The target is competence protein ComFB from Bacillus subtilis.

Target sequence: MLVNSKEIVMKELLDRYMDQLHMACTCQVCQNDVLALSLNKVSPSYVTDFKKIAYTKAELVDKQKNTAMLVILAESAAVVSESPSDLCQTKQEEAFIN

Starting antibody Fv, with heavy (HC) and light (LC) chains each numbered sequentially: VH: QVQLQESGPGLVKPSETLSLTCTVSGFSVSDRALHWVRQAPGKGLEWLGVIYRKGNTHYNTPFTSRLTISVDTSKNQFSLKLSSVTAADTAVYYCARSGRIVLDHWGQGTLVTVSS VL: EIVLTQSPDFQSVTPKEKVTITCRASQSVHKNLHWYQQKPDQSPKLLIKHATTLESGIPSRFSGSGSGTDFTLTINSLEAEDAATYYCQQSNTRPWTFGQGTKLEIK

Structure prediction before any mutation:
Amino acid sequence: MLVNSKEIVMKELLDRYMDQLHMACTCQVCQNDVLALSLNKVSPSYVTDFKKIAYTKAELVDKQKNTAMLVILAESAAVVSESPSDLCQTKQEEAFIN
Amino acid sequence: QVQLQESGPGLVKPSETLSLTCTVSGFSVSDRALHWVRQAPGKGLEWLGVIYRKGNTHYNTPFTSRLTISVDTSKNQFSLKLSSVTAADTAVYYCARSGRIVLDHWGQGTLVTVSS
Amino acid sequence: EIVLTQSPDFQSVTPKEKVTITCRASQSVHKNLHWYQQKPDQSPKLLIKHATTLESGIPSRFSGSGSGTDFTLTINSLEAEDAATYYCQQSNTRPWTFGQGTKLEIK
């Protein structure tokens, strides 16, 4: 297996803190766009062993690293909310104004 | 003021096409996403599909080969066609509008019975 | 596809008492979970949107809570007109899906 363990960690952070990110639309498309923007702003952490994912998750215990990832998620949520993808369920339903 | 009303035949023969129209007022069919939902007698609600402002559609998995949702902007209506019906398609059919991914306005529903 | 499981299927309740209905999602829907009331021979009516927000015109005795996979609809002091079937519904992911429903009756 080959996995970027940052994907797992960032997804968990998004799920845990999404209410606090004040996203204009919370559909799965917007969630994926926030996740993609955020992952492109962090160093990847590729692993070939499931045991090594735990080392990446341990970074969440460090408050400075946790906060840095949350700031990235908040910045990405703001970008997505201002300009959601054409595939966003809300944008497809109506003229989307943030 | 926003209103949706279903219309169409109440009886459809097996293997034929069920065809319903939803007439809307208080908004334009070109400005909102429009849904069909059905309810078999004594059963729960089943989401059938949606048509969006741009005319693109998304159908629930069991219906992808049989269901067509379309819009007629000149009449402010949208429609459902369900082909090859069986008794399992007997239900009350509702049209509904969504906003911010919530079904906020519903029609009154129309019963369609599939019977010989 | 996201399955919503409501509990209980049926409940007989005394007026003025508190009623709690739960909805469990097979995977996280965050707050994209909504509650509808359906009285006999009527169309569904939106009660609670995005898990916790009361729809305009709905009595304050109704409230919603939860996020993720576990959600609750509460009727704080049941009234006779609240006899109905209640459905949860998720819009996080297409296809949109409904719970099987919870029928409330008045004793």

All structures and binding outcomes here are computer predictions, not measurements.

Under the first swaps, LC Asn32 to His and LC Trp96 to Lys, predicted affinity goes down. Asn32 hydrogen-bonds to target Thr26 and Trp96 to target Gln89. Losing either interaction could explain the drop, but the variant cannot be placed reliably. The starting design remains the reference, the best design so far, on which each step builds.

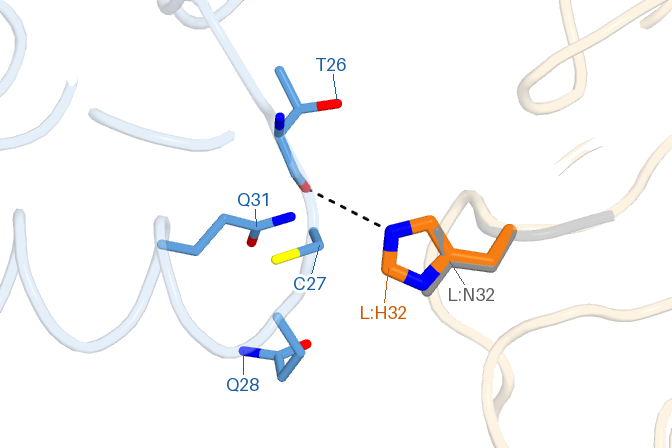
LC Asn32 to His near target Thr26 and Gln28, with the old binder overlaid on the new pose, the old side chain gray, the new one orange and target residues blue. Only one of the repeated predictions is pictured each time, with dashes for its possible hydrogen bonds; the text counts only contacts that most of the models share.

Within the binder, the HC Asn56 to Gln swap leaves predicted affinity essentially unaltered. The longer amide turns a faint contact with target Gln92 into a hydrogen bond, while LC Asn32 loses its packing against target Thr26. The effects may cancel, and the swap is not kept.

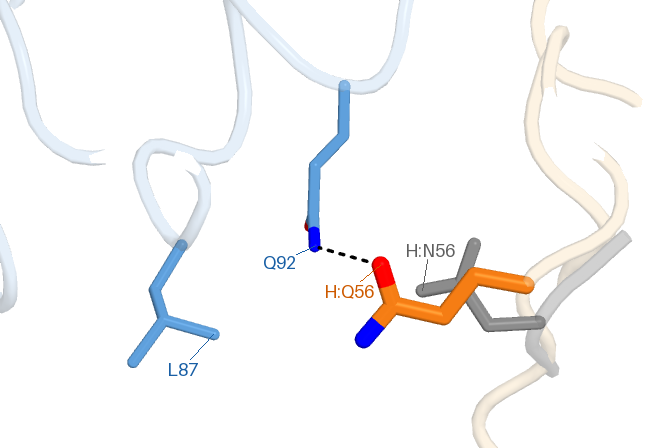
HC Asn56 to Gln beside target Leu87 and Gln92.

In this model, HC Tyr52 to His appears to leave the binder worse at binding. Tyrosine lies against target Gln92 and Glu93. The smaller imidazole probably covers them less well, although its position is uncertain. Tyr52 stays.

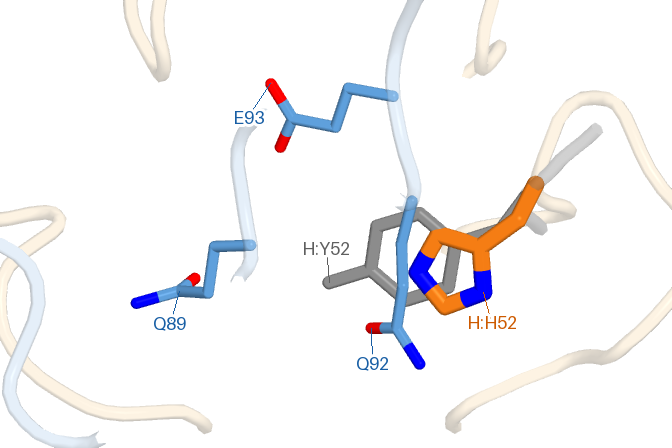
HC Tyr52 to His with target Gln89, Gln92 and Glu93.

The next step, combining HC Ala33 to Asn, HC Arg100 to Glu and LC Thr93 to Ser, reads as a loss in predicted affinity. In the reference, Ala33 and Arg100 both hydrogen-bond through their backbones to target Glu93, and Arg100 also to Glu94, while Thr93 only grazes the target. With no dependable new structure, crowding at position 33 and charge repulsion at position 100 are both plausible causes.

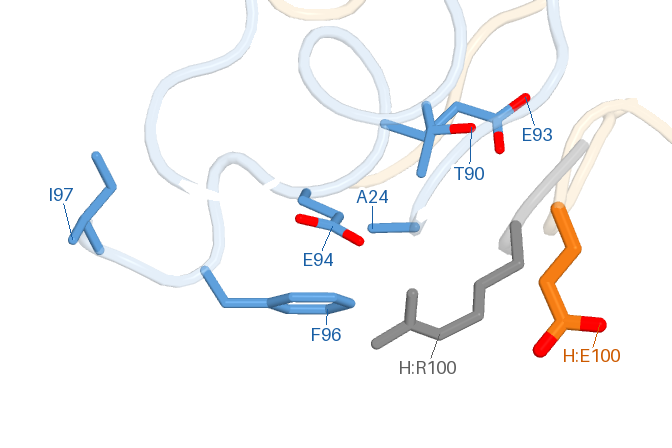
HC Arg100 to Glu among target Glu93, Glu94, Phe96 and Ile97.

The LC Ser91 to His variant is predicted to bind the target worse. Serine bonds to target Gln89 through its backbone, which histidine could do in principle. The bulkier ring may displace that backbone, though the modelled complex is too uncertain to show it.

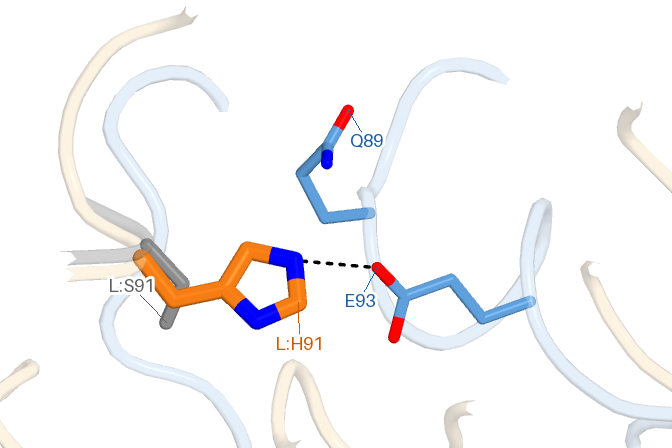
LC Ser91 to His near target Gln89 and Glu93.

With HC Arg32 to His and HC Ile101 to Thr, the binder is computed to perform like the reference. Position 32 stays at the edge of the interface. Thr101 retains the packing on target Gln89 and the backbone bond to Glu93 but loses Cys27, while HC Arg53 gains a bond to the backbone of target Ala95. The trade seems even, and neither swap is kept.

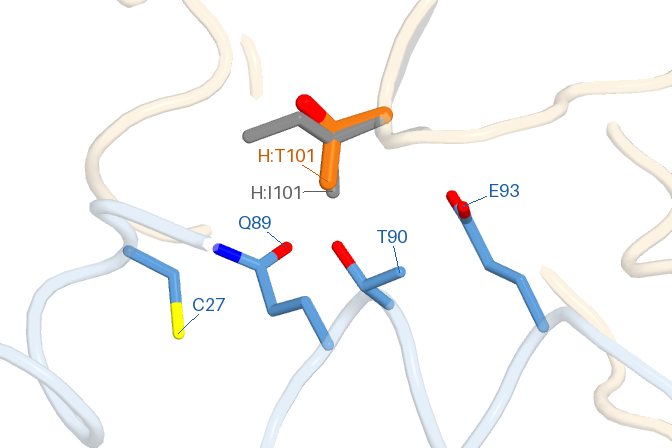
HC Ile101 to Thr with target Cys27, Gln89 and Glu93.

Under HC Arg53 to Thr, HC Ile101 to Met and LC Thr93 to Ser, predicted affinity goes up. Thr53 gives up packing on target Glu93 but keeps the backbone pairing with Gln92, and its hydroxyl now bonds to that residue's backbone too. The long, flexible Met101 reaches target Cys25 as well as Cys27 and Gln89, while Ser93 remains peripheral.

Nearby, HC Asp31 pairs backbones with target Ala95 and HC Arg32 meets target Glu94, although LC Arg94 loses its bond to target Gln92. A closer fit at 53 or 101 is a likely explanation, but this step cannot separate the swaps. All three enter the new reference.

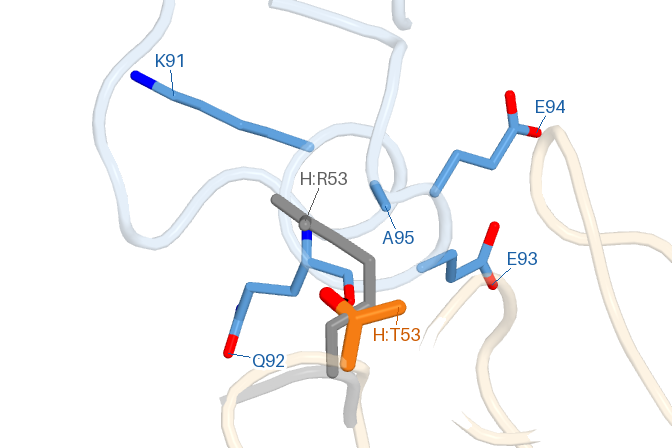
HC Arg53 to Thr along target Lys91 through Ala95.

Together, HC Ala33 to Arg and LC Ser91 to His sharply decrease the binder's predicted affinity, and no clear binding arrangement emerges. Both swaps add bulk where a small residue brings its backbone up to the target, Ala33 at target Glu93 and Ser91 at target Gln89. Crowding may outweigh any attraction between arginine and glutamate, though His91 is already unfavorable alone.

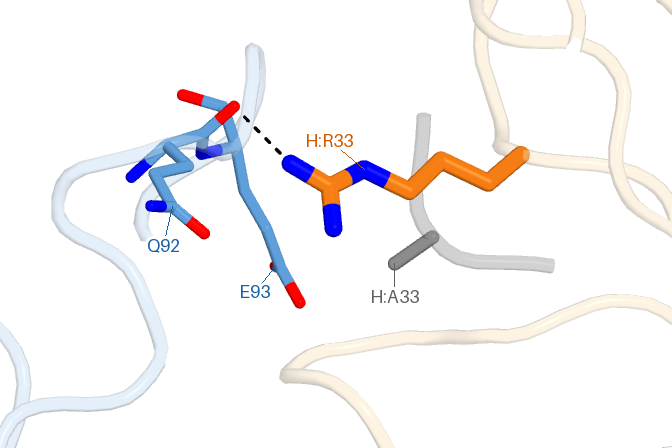
HC Ala33 to Arg beside target Gln92 and Glu93.

As modelled, HC Ser30 to Val, HC Ala33 to Arg and HC Met101 to Lys appear to leave the binder far worse at binding. Ser30 only brushes target Ala95, so suspicion falls on the other two. Arginine may again crowd target Glu93, and lysine brings a charge to where methionine rests on target Cys25 and Cys27. The new contacts are unresolved.

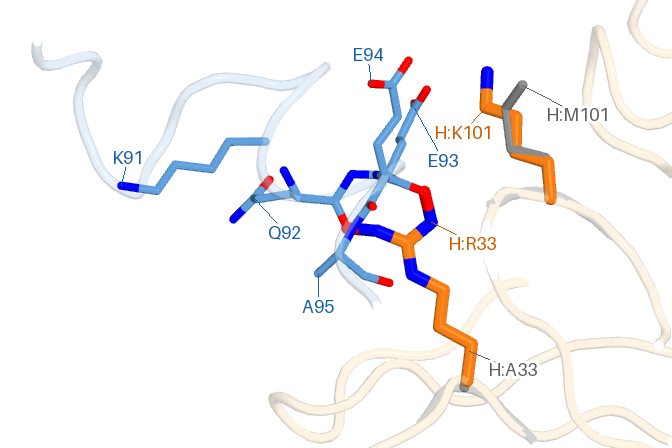
HC Met101 to Lys and HC Ala33 to Arg near target Lys91 through Ala95, with the old binder overlaid on the new pose.

For LC Lys31 to Thr, the prediction is probably no real difference. The salt bridge to target Asp19 disappears, but LC Ser28 and LC Ser67 gain hydrogen bonds to target Asp15, and HC Lys54 settles against target Phe96. These contacts may compensate, suggesting that the bridge is dispensable. The reference keeps Lys31.

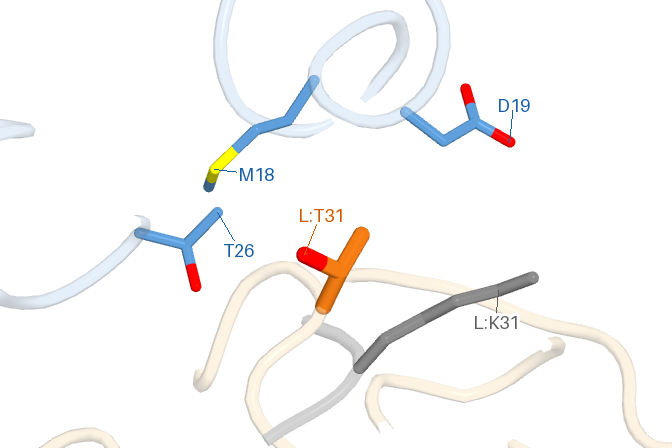
LC Lys31 to Thr with target Met18, Asp19 and Thr26.

The variant carrying HC Thr53 to Arg, LC Lys31 to Asn and LC Asn32 to Ser is expected to bind far worse. It removes the hydroxyl that bonds to target Gln92, the charge that pairs with target Asp19 and the amide that holds target Thr26. Since position 31 tolerates threonine, the other swaps are likelier causes, but there is no trustworthy structure to confirm this.

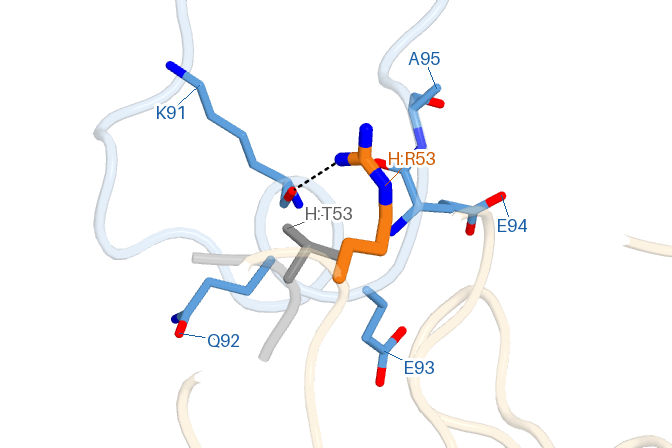
HC Thr53 to Arg along target Lys91 through Ala95.

With HC Gly99 to Tyr and LC Ser28 to Lys, the binder is predicted to outperform the reference. Ser28 has no stable partner, whereas Lys28 lies against target Asp15, a good match in charge. Tyr99, like the glycine, hardly meets the target, but it could influence the shape of its loop.

Elsewhere, HC Thr53 gains a bond to the backbone of target Glu94, and LC Arg94 regains its bond to target Gln92. HC Asp31 and Ala33 lose their backbone pairings, and HC Arg32 its packing. Neither swap can be credited alone, and both carry forward.

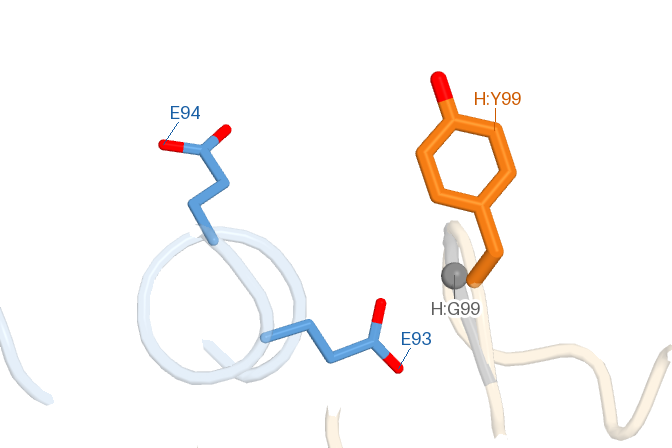
HC Gly99 to Tyr near target Glu93 and Glu94.

Under HC Thr53 to Arg alone, predicted affinity goes down. Threonine bonds to the target backbone at Gln92 and Glu94. Arginine shifts those bonds to Glu94 and Ala95 and stretches over Phe96 and Ile97, while LC Lys28 and Lys31 form salt bridges with target Asp15 and Asp19. The added contacts do not account for a loss. Perhaps the short link to Gln92 is worth more, or ordering a long side chain costs too much. Thr53 stays.

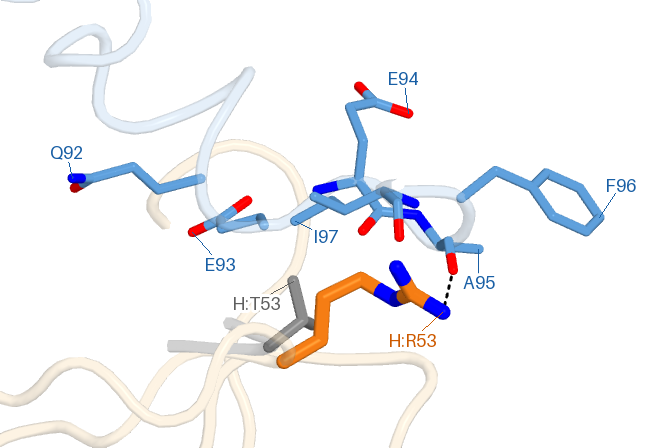
HC Thr53 to Arg along target Gln92 through Ile97.

Within the binder, the HC Met101 to Tyr swap greatly decreases predicted affinity. Methionine fits against target Cys25, Cys27 and Gln89 while its backbone bonds to Glu93. The variant has no well-defined placement, but because the smaller isoleucine and threonine are accommodated, the rigid ring is probably too large.

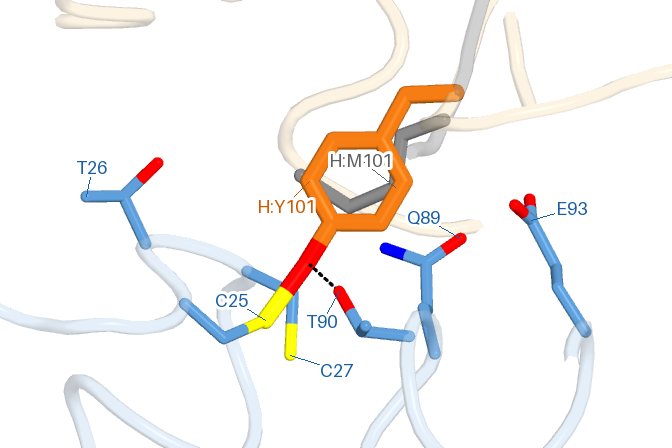
HC Met101 to Tyr among target Cys25, Cys27, Gln89 and Glu93.

In this model, LC Arg94 to Leu appears to leave the binder slightly better at binding. Leucine preserves the packing on target Gln89 and gives up the hydrogen bond to target Gln92, which HC Asn56 now supplies. A compact nonpolar side chain thus seems sufficient here, and the swap is kept.

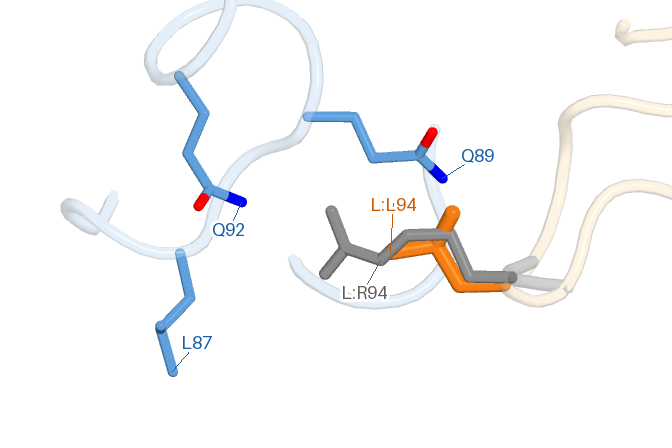
LC Arg94 to Leu with target Leu87, Gln89 and Gln92.

The best design overall carries HC Thr53, Tyr99 and Met101 with LC Lys28, Ser93 and Leu94. It is predicted to bind far better than the starting design, with moderate confidence in the modelled interface.

Final sequence: VH: QVQLQESGPGLVKPSETLSLTCTVSGFSVSDRALHWVRQAPGKGLEWLGVIYTKGNTHYNTPFTSRLTISVDTSKNQFSLKLSSVTAADTAVYYCARSYRMVLDHWGQGTLVTVSS VL: EIVLTQSPDFQSVTPKEKVTITCRASQKVHKNLHWYQQKPDQSPKLLIKHATTLESGIPSRFSGSGSGTDFTLTINSLEAEDAATYYCQQSNSLPWTFGQGTKLEIK

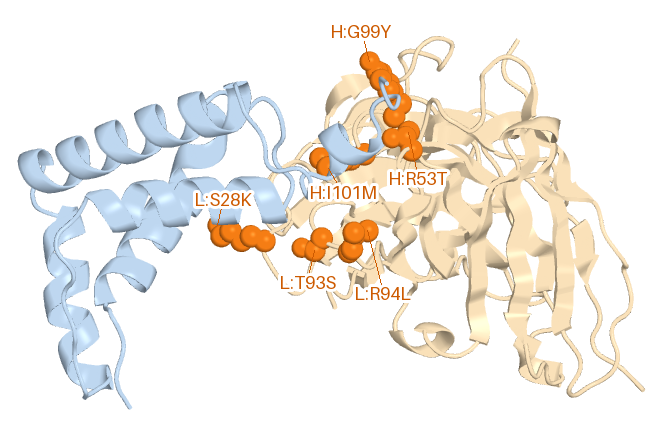
The whole final complex, with the target pale blue, the binder pale orange and side chains that differ from the start as orange spheres.

Against ComFB, the predictions favor a close fit along target Gln89 to Ala95 and the neighboring Cys25 to Gln28 loop. On HC, this means a small residue at 33, tyrosine at 52, a short hydrogen-bonding threonine at 53 and a flexible nonpolar side chain at 101, with Ser98 and the backbones of 100 and 101 holding target Glu93. On LC, the favored design keeps the Asn32 amide on target Thr26, His30 and Asn92 on target Gln31, and a small Ser91, Leu94 and Trp96 around target Gln89. LC lysines at 28 and 31 suit target Asp15 and Asp19, although salt bridges there appear optional.

The predictions disfavor arginine at HC 53, an aromatic ring at HC 101 and histidine at HC 52 or LC 91. On the weaker evidence of combined swaps, they also argue against enlarging HC Ala33, placing an acid at HC 100 or a charge at HC 101, and replacing LC Asn32 or Trp96.